The target was the small peptidoglycan-associated lipoprotein from Bacillales.

Target sequence: MKGLPLIIITALLFMTSSCNHKEVKKELKIDDSVKQLIFFTDNKQYEQEISYYDAIIELKRSYPDLIKNMKIITASESSHISNYNVENCPAMLLVYQDKVIVEIKGTVPKEKIIHPLADAMDEKD

Starting nanobody, numbered sequentially along the chain: QVQLVETGGGLVQPGGSLRLSCTASGFTDDIVAMTWYRQAPGKQRELVAVIYIFNDQTNYTDSVRGRFTISRDNTKNMVYLQMNSLKPEDTAVYYCNVNNVSSWGQGTQVTVSS

Here is the predicted structure of the unmutated complex.
């Protein structure tokens, strides 16, 4: 006299769900007949980008079309770009004839942004 | 000195709308970008939206994309934030800024509560 089979089998079903994010890779369209500036920015690092804003103000005076035509890519958008991307923001790329001719990475003084871009813009083709 | 004045906040029910306005004065340089930030109690100030003046390109933080619209009036040095489909999570003090200057206005309180 004694039979109390209390078997609670807790089957922990790990449903293997792969939440595949839809990877949409998109080629950034660049007019390769002109020098194209691309600014890579991060919404969460706005204070680290002040020197880039200061550089844009000065560059606009000398190269208004470069700044008017500048493409601005966020960190989240950059992960979906196949042809021009950077590891970290802030950054700038100057692209001409499908080549990166100037690369500026990270938080740097505005002079380290302006001088390389101005030199590249003033170079005769 | 740059002075920033935010207006248009208030108490609104979930799903409601508000339009914030920012008047910027006292600046002497070109404007590159105008921005909206928000700060909820106990949280760090976060970017909400930005508009780049030279080409009117905009960007938004993910949680407001499709619900909020930043815009500006070139003739009045004003920036706006149209806030639609408001959620309790949007409750914060909202601040505008110009070129990420270090000075801030008083902000405008937005409260979304049923």
């Amino acid at each position: 006299m004694k039979g109390l089979p209390l078997i609670i089998i807790t089957a922990l079903l790990f449903m293997t769900s792969s939440c595949n994010h839809k990877e949409v890779k998109k080629e950034l369209k660049i007019d390769d007949s002109v020098k194209q500036l691309i600014f890579f920015t991060d919404n969460k690092q706005y204070e680290q980008e002040i020197s880039y804003y200061d550089a844009i103000i000065e560059l606009k005076r000398s190269y208004p079309d470069l700044i008017k035509n500048m493409k601005i890519i966020t960190a989240s958008e950059s992960s979906h770009i196949s042809n021009y991307n950077v590891e970290n923001c802030p950054a700038m790329l100057l692209v001409y004839q499908d080549k990166v001719i100037v690369e500026i990475k990270g938080t740097v003084p505005k002079e380290k942004i302006i001088h390389p871009l101005a030199d590249a813009m003033d170079e005769k083709d | 000195q740059v002075q920033l004045v935010e207006t248009g906040g208030g108490l609104v029910q979930p799903g409601g709308s508000l339009r914030l306005s920012c008047t910027a004065s006292g600046f002497t340089d070109d404007i590159v970008a105008m921005t909206w930030y928000r700060q909820a109690p106990g949280k760090q100030r976060e970017l909400v939206a930005v508009i780049y003046i030279f080409n009117d390109q905009t960007n938004y933080t993910d949680s407001v994309r499709g619900r909020f619209t930043i815009s500006r009036d070139n003739t009045k040095n004003m920036v706006y934030l149209q806030m639609n489909s408001l959620k309790p999570e949007d409750t914060a003090v909202y601040y505008c800024n110009v070129n990420n200057v270090s000075s801030w206005g008083q902000g405008t309180q937005v409260t979304v509560s049923s």

None of these binders was made or assayed; all structures and binding effects are predictions.

The first mutant carried Gln57Ile in CDR2 and Asn99Val in CDR3. Following these changes, predicted binding to the target was reduced. Gln57 had rested against target Ile72 and hydrogen-bonded to its backbone, whereas isoleucine, with no polar group, kept no steady contact. Val99 settled against target Tyr46 and Tyr53, and the binder shifted, forming new contacts that included a salt bridge from its Asp30 to target Arg61. These apparently did not compensate, and the starting design was kept.

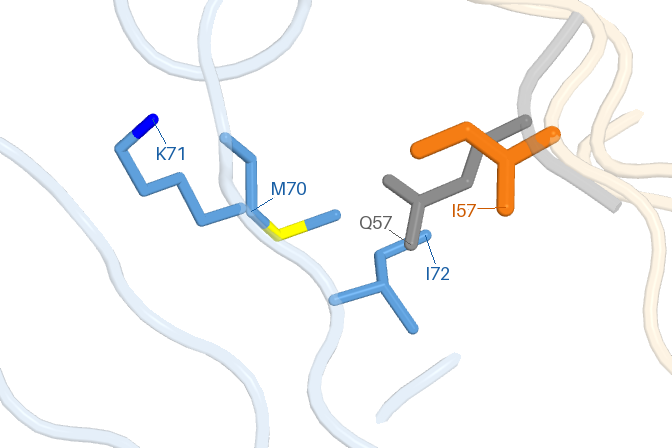
Gln57Ile near target Met70, Lys71 and Ile72, with the old side chain in gray, the new one in orange and target residues in blue. Only one of the repeated predictions is pictured each time, with dashes for its possible hydrogen bonds; the discussion ignores those that don't recur across predictions.

Tyr52Phe in CDR2 with Asn100Gly in CDR3 likely disfavored complex formation, according to the prediction. Tyr52 had lain against target Tyr53 and Ile72, and Asn100 against target Tyr46 and Tyr53. The mutant could not be placed reliably on the target, so the loss could not be traced to either the missing hydroxyl or the missing amide. It was dropped.

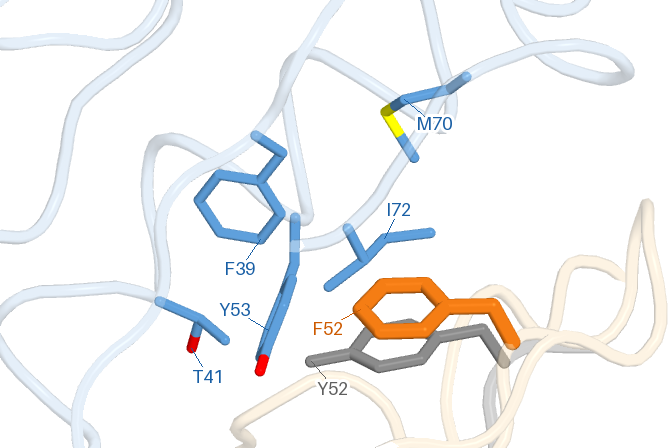
Tyr52Phe with target Phe39, Thr41, Tyr53, Met70 and Ile72.

Our model suggested that Tyr52Trp with Asn100Gly enhanced recognition of the target. The larger indole kept the contacts with target Tyr53 and Ile72 and also reached the strand residues Phe39 and Thr41, while Gly100 only grazed target Tyr46 and Ile50. Binder Asn59 gained hydrogen bonds to target Glu77 and the Ile72 backbone, and binder Arg65 formed a salt bridge with Glu77. Since this mutant differed from the previous one only at position 52, tryptophan evidently suited the site better than phenylalanine, probably by covering more surface. Both changes were carried forward.

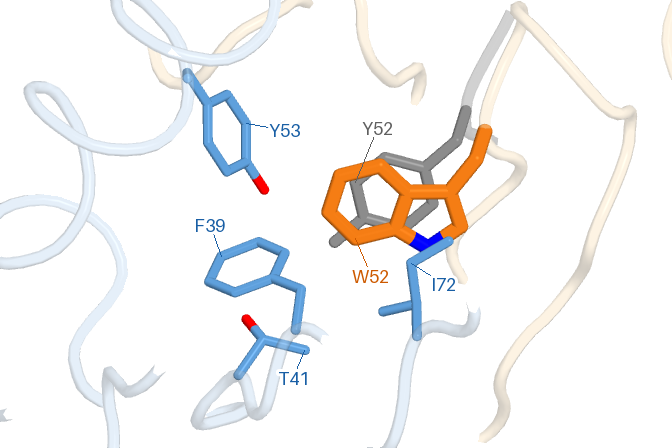
Tyr52Trp with target Phe39, Thr41, Tyr53 and Ile72.

The Ala33Val mutant, altered in CDR1, was expected to show stronger binding than the best design so far. Alanine had scarcely reached Tyr53 on the target helix, and valine's extra methyl groups closed up against that ring. The polar contacts just acquired by binder Asn59 and Arg65 disappeared, which suggested that snug nonpolar packing here was worth more than they were. Val33 was retained.

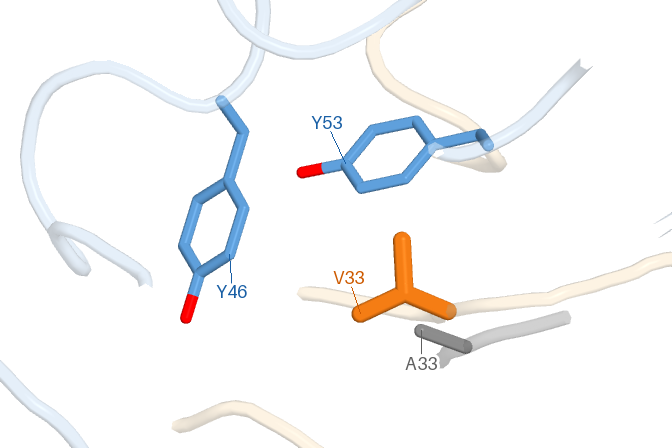
Ala33Val with target Tyr46 and Tyr53.

The predicted outcome for Gln57Ser with Thr58Ile in CDR2, compared with the best design so far, was a wash. The short serine lost the hydrogen bond to the backbone of target Ile72 and only brushed that residue. Position 58 made no lasting contact before or after. A new salt bridge between binder Asp30 and target Lys60 may have offset the loss. The mutant was not adopted.

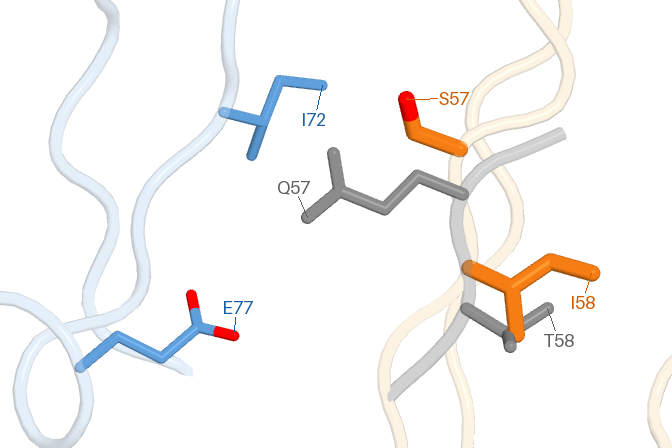
Gln57Ser and Thr58Ile with target Ile72 and Glu77.

The mutant combining Asp30Glu in CDR1 and Asn59Phe in CDR2 was predicted to be affinity-preserving. Glu30 stayed against target Ile57 and formed a salt bridge with target Lys60, while Phe59 kept the contact with target Thr74 and extended to Asn43. The added contacts brought no net benefit, for reasons the structure did not reveal, and neither change was kept.

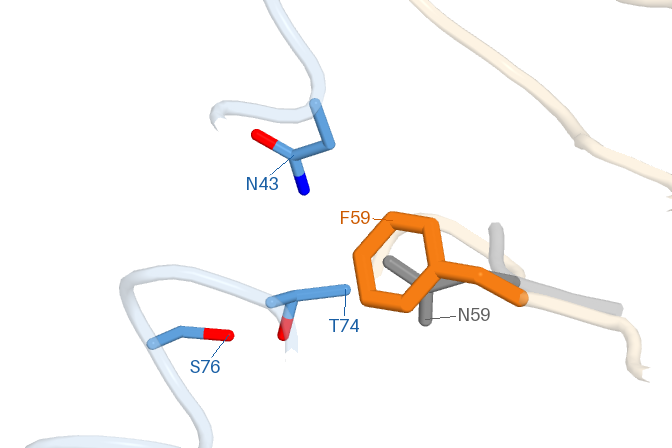
Asn59Phe with target Asn43, Thr74 and Ser76.

Following Phe54Val in CDR2 and Gly100His in CDR3, predicted binding was greatly reduced. Val54 still touched target Ile67, as phenylalanine had. Where glycine had only skimmed the surface, His100 pressed against target Tyr46, Ile50 and Tyr53 and hydrogen-bonded to Tyr46. Other contacts formed too, although binder Val32 lost target Ile56. The histidine may have crowded the interface, but this pair alone could not assign the blame. The mutant was discarded.

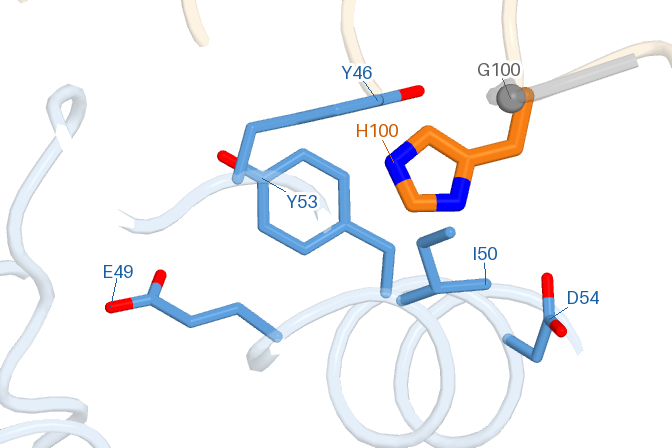
Gly100His, with the old binder laid onto the new pose, near target Tyr46, Ile50 and Tyr53.

Val33Pro with Gln57Arg was computed as likely to disfavor complex formation strongly. The changes removed both the valine that met target Tyr53 and the glutamine that bonded to the backbone of target Ile72. No dependable bound arrangement emerged, so a proline-distorted CDR1 or a poorly accommodated arginine remained only possibilities. Neither change was kept.

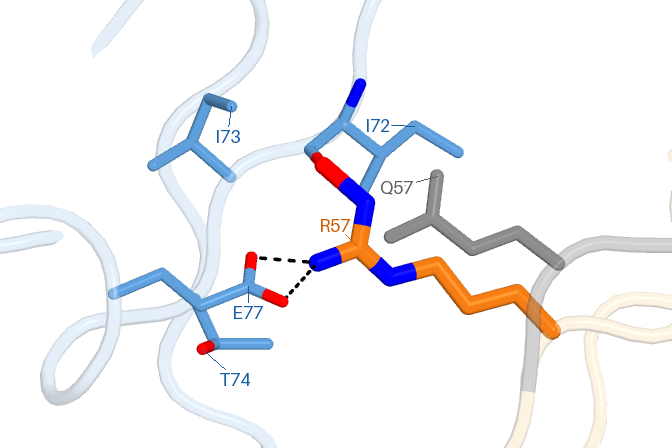
Gln57Arg with target Ile72, Ile73, Thr74 and Glu77.

Our model suggested that Ile53Thr with Thr58Ile, both in CDR2, improved recognition of the target. Neither position held a steady contact with the target before or after, so direct contacts did not explain the gain. Elsewhere, binder Asp30 paired with target Lys60, framework Tyr37 hydrogen-bonded to the backbone of target Asn43, and framework Leu47 met target Lys44. The pair may have acted indirectly, by adjusting the loop or the seating of the binder. Both changes joined the best design so far.

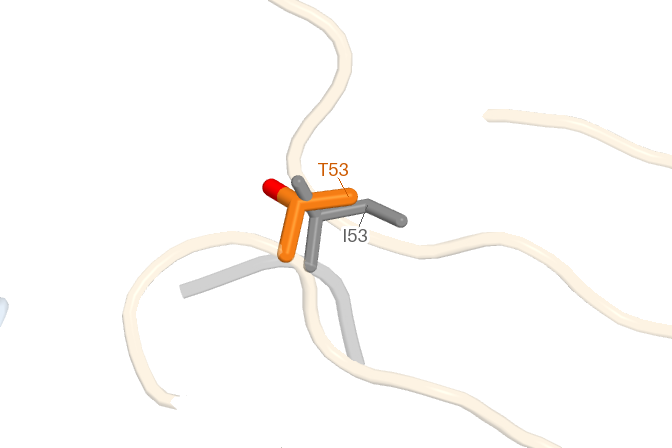
Ile53Thr, with no target residue close enough to be drawn.

The Asn59Asp mutant was expected to bind far more weakly than the best design so far. Aspartate kept the contact with target Thr74 and added a hydrogen bond to target Asn43, while binder Phe54 lost touch with target Ile56. As the two side chains are nearly the same shape, the new negative charge was the likely cause, perhaps through the cost of shedding water or repulsion from target Glu77. Asn59 stayed.

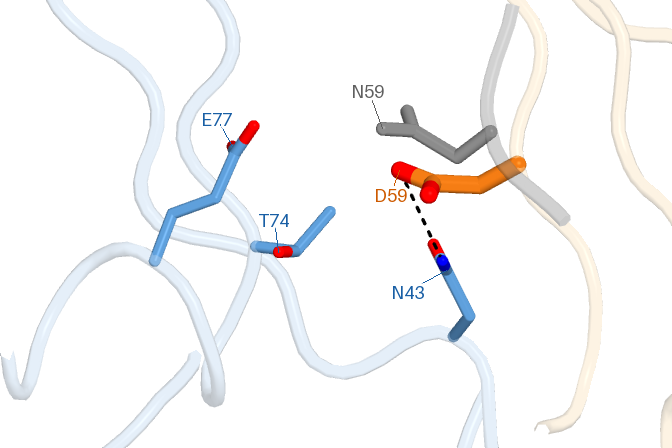
Asn59Asp with target Asn43, Thr74 and Glu77.

For Val32Thr in CDR1, the computed outcome against the best design so far was a large loss. Valine had sat on a hydrophobic stretch of target helix formed by Tyr53, Ile56 and Ile57; threonine held only Ile57. The binder shifted, and despite some new contacts from Trp52 and Phe54, its Asp30 salt bridge and Tyr37 hydrogen bond were lost. Exchanging a methyl for a hydroxyl hardly alters size, so the site appeared to need a nonpolar group. Val32 stayed.

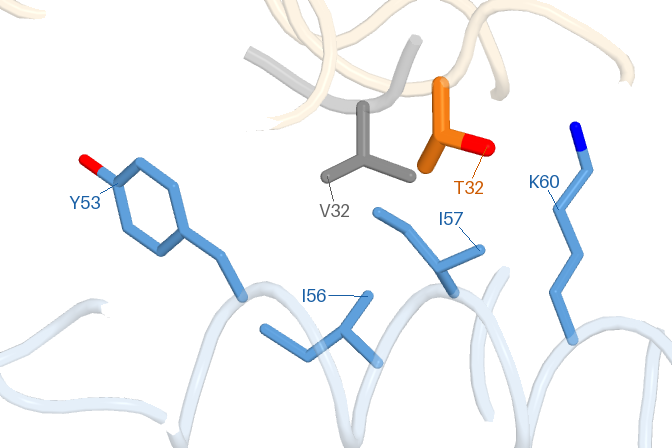
Val32Thr with target Tyr53, Ile56, Ile57 and Lys60.

The mutant with Phe54Tyr and Asn99Arg was predicted to be sharply affinity-lowering. Phe54 had nestled among target Ile56, Ile67, Met70 and Ile72. Tyrosine gave up Met70 and Ile72 and touched Lys60, possibly because its hydroxyl resisted burial. Arg99, like the asparagine before it, made only glancing contact, and the salt bridge from binder Asp30 was among the other losses. The two effects could not be separated, and both changes were dropped.

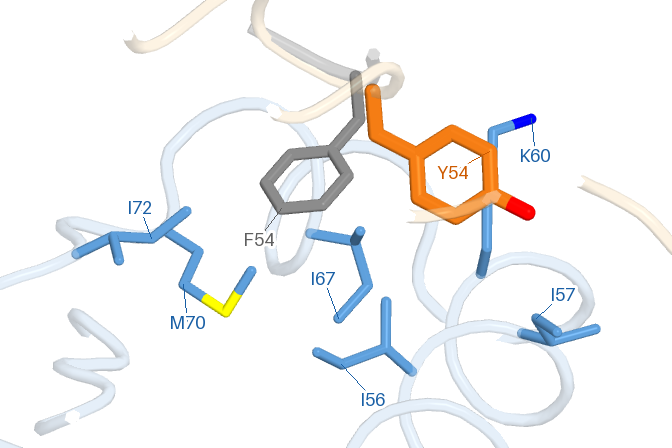
Phe54Tyr with target Ile56, Lys60, Ile67, Met70 and Ile72.

Following Phe54Trp alone, modelled binding fell steeply. Tryptophan kept all of phenylalanine's partners, added target Lys68 and hydrogen-bonded to the backbone of target Ile67. However, the neighboring binder residue Asn55 lost its hydrogen bond to the backbone of target Met70, and binder Leu47 parted from target Lys44. The bulkier ring may have displaced CDR2 to make room for itself. The change was rejected.

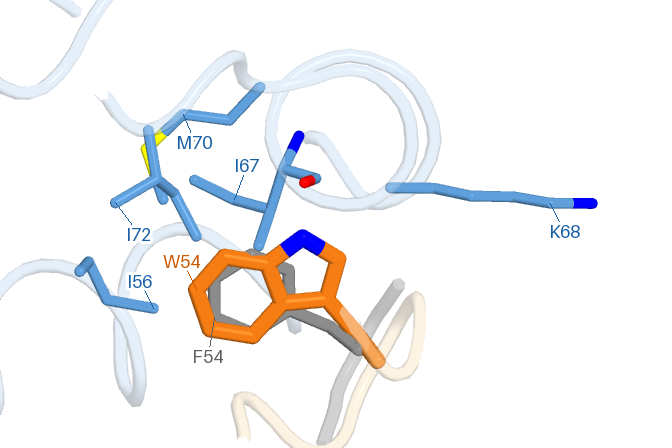
Phe54Trp with target Ile56, Ile67, Lys68, Met70 and Ile72.

In the model, Val50Thr with Gln57Ile, both in CDR2, likely left complex formation unaffected. Thr50 drew back from target Asn43, against which valine had rested, and binder Ile57 touched target Ile72 without the backbone hydrogen bond. As in the mutant containing Gln57Ser, that bond appeared dispensable. The best design so far was unchanged.

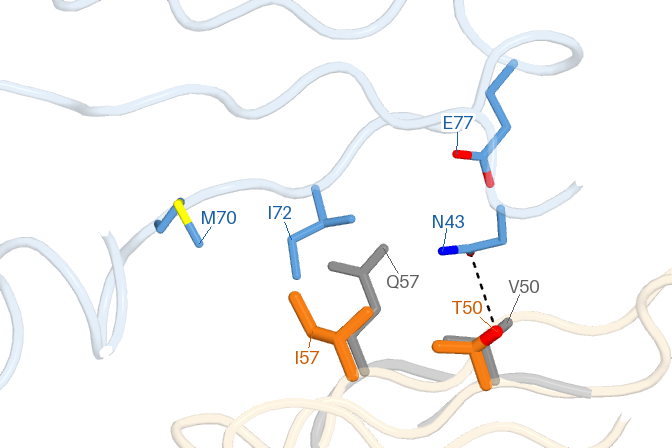
Gln57Ile and Val50Thr with target Asn43, Met70, Ile72 and Glu77.

Our model suggested that Val32Ile with Phe54Tyr severely hindered recognition of the target. Ile32 retained valine's contacts with target Tyr53, Ile56 and Ile57. Tyr54, however, left target Ile56, Met70 and Ile72 and lay against only Ile67 and Lys68, while binder Tyr37, Leu47 and Trp52 also lost contacts. This again pointed to a hydroxyl ill suited to the hydrophobic patch, although the extra bulk at position 32 could have contributed. The mutant was set aside.

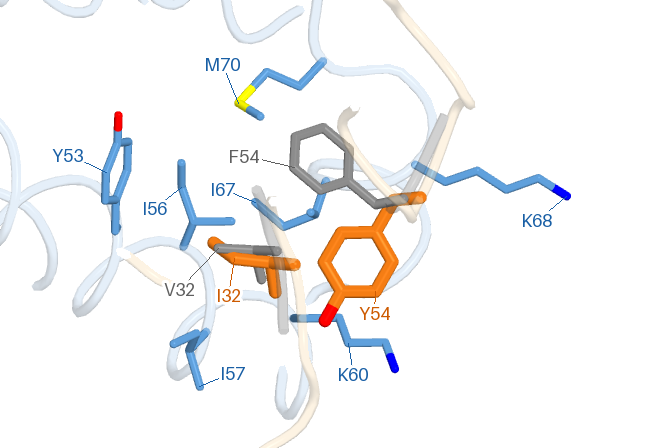
Phe54Tyr and Val32Ile with target Tyr53, Ile56, Ile57, Ile67, Lys68 and Met70.

The mutant pairing Val32Glu with Phe54Tyr was expected to show much weaker binding than the best design so far. Its position on the target was too uncertain for contacts to be read. Placing a charge and a hydroxyl where nonpolar side chains had faced the target's isoleucines was a plausible cause, and the pair was abandoned.

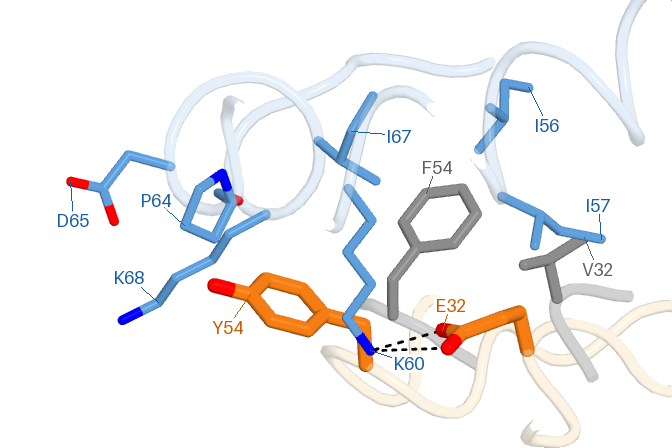
Phe54Tyr and Val32Glu with target Ile56, Ile57, Lys60, Ile67 and Lys68.

The predicted outcome for Phe54Val alone, relative to the best design so far, was neither gain nor loss. Valine kept target Ile67 but no longer reached Ile56, Met70 or Ile72, and the salt bridge from binder Asp30 disappeared. The site thus seemed to tolerate a smaller nonpolar side chain much better than a larger or more polar one. This also cast suspicion on Gly100His in the earlier pair, although the background had since changed. Phe54 was kept.

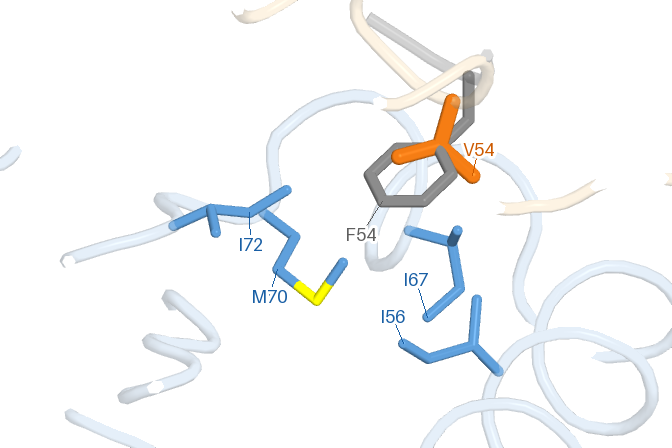
Phe54Val with target Ile56, Ile67, Met70 and Ile72.

Mutant Gly100Tyr was classed by the prediction as strongly affinity-lowering. Glycine had lain lightly beside target Tyr46, Ile50 and Tyr53. The new ring leaned on target Tyr53, but binder Val33 lost its own contact there, and framework Tyr37 and Leu47 lost their links to target Asn43 and Lys44. Despite new contacts from binder Phe54 and Asn99, the tyrosine seemed to act as a wedge. Gly100 stayed.

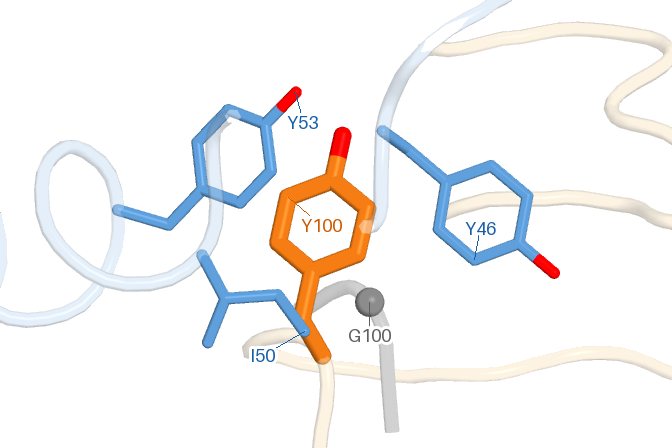
Gly100Tyr with target Tyr46, Ile50 and Tyr53.

Following Asp29Tyr in CDR1 and Gly100Ser in CDR3, predicted binding was much reduced. Tyr29 touched target Ile57, as aspartate had, and Ser100 met target Tyr46 and hydrogen-bonded to target Tyr53. Meanwhile binder Asp30, Leu47 and Val50 lost their contacts with target Lys60, Lys44 and Asn43, respectively. Even a small side chain at position 100 may have disturbed the fit, though Asp29Tyr could equally have been responsible. Neither change was kept.

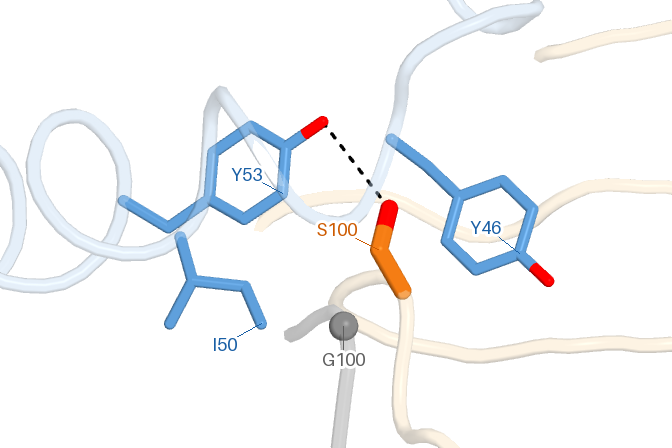
Gly100Ser with target Tyr46, Ile50 and Tyr53.

The best design overall carried Ala33Val, Tyr52Trp, Ile53Thr, Thr58Ile and Asn100Gly. It was predicted to bind far better than the starting nanobody, and its interface was modelled with confidence.

Final sequence: QVQLVETGGGLVQPGGSLRLSCTASGFTDDIVVMTWYRQAPGKQRELVAVIWTFNDQINYTDSVRGRFTISRDNTKNMVYLQMNSLKPEDTAVYYCNVNGVSSWGQGTQVTVSS

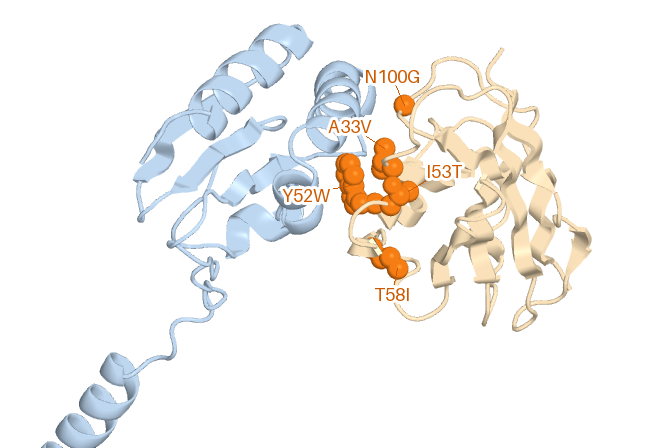
The whole final complex, with the target in pale blue, the binder in pale orange and the side chains that differ from the start as orange spheres.

Against this target, the predictions favored a closely fitted, largely nonpolar core built from CDR1 and CDR2. Valines at binder positions 32 and 33 covered the target's helical face at Tyr53, Ile56 and Ile57, and tryptophan at 52 spanned from target Tyr53 to the strand residues Phe39, Thr41 and Ile72. Position 54 suited a hydrophobic side chain of moderate size near target Ile67, with phenylalanine and valine about equal. Glycine at 100 and the pair Thr53 and Ile58 belonged to the favored binder too, although none was introduced on its own.

Around that core, framework Tyr37, Leu47 and Trp104 covered the target's Asn43, Lys44 and Tyr46, a neutral Asn59 lay on target Thr74, and binder Asn55 and Gln57 hydrogen-bonded to the target backbone at Met70 and Ile72. The Gln57 bond and the Asp30 salt bridge could each be lost without a clear predicted penalty.

The predictions argued against a polar residue at 32, aspartate at 59, tryptophan at 54 and tyrosine at 100. From paired changes only, they also cautioned against tyrosine at 54 and histidine or serine at 100. Extra contacts were no guarantee of better predicted binding, particularly when a larger side chain gained them while others in the interface lost theirs.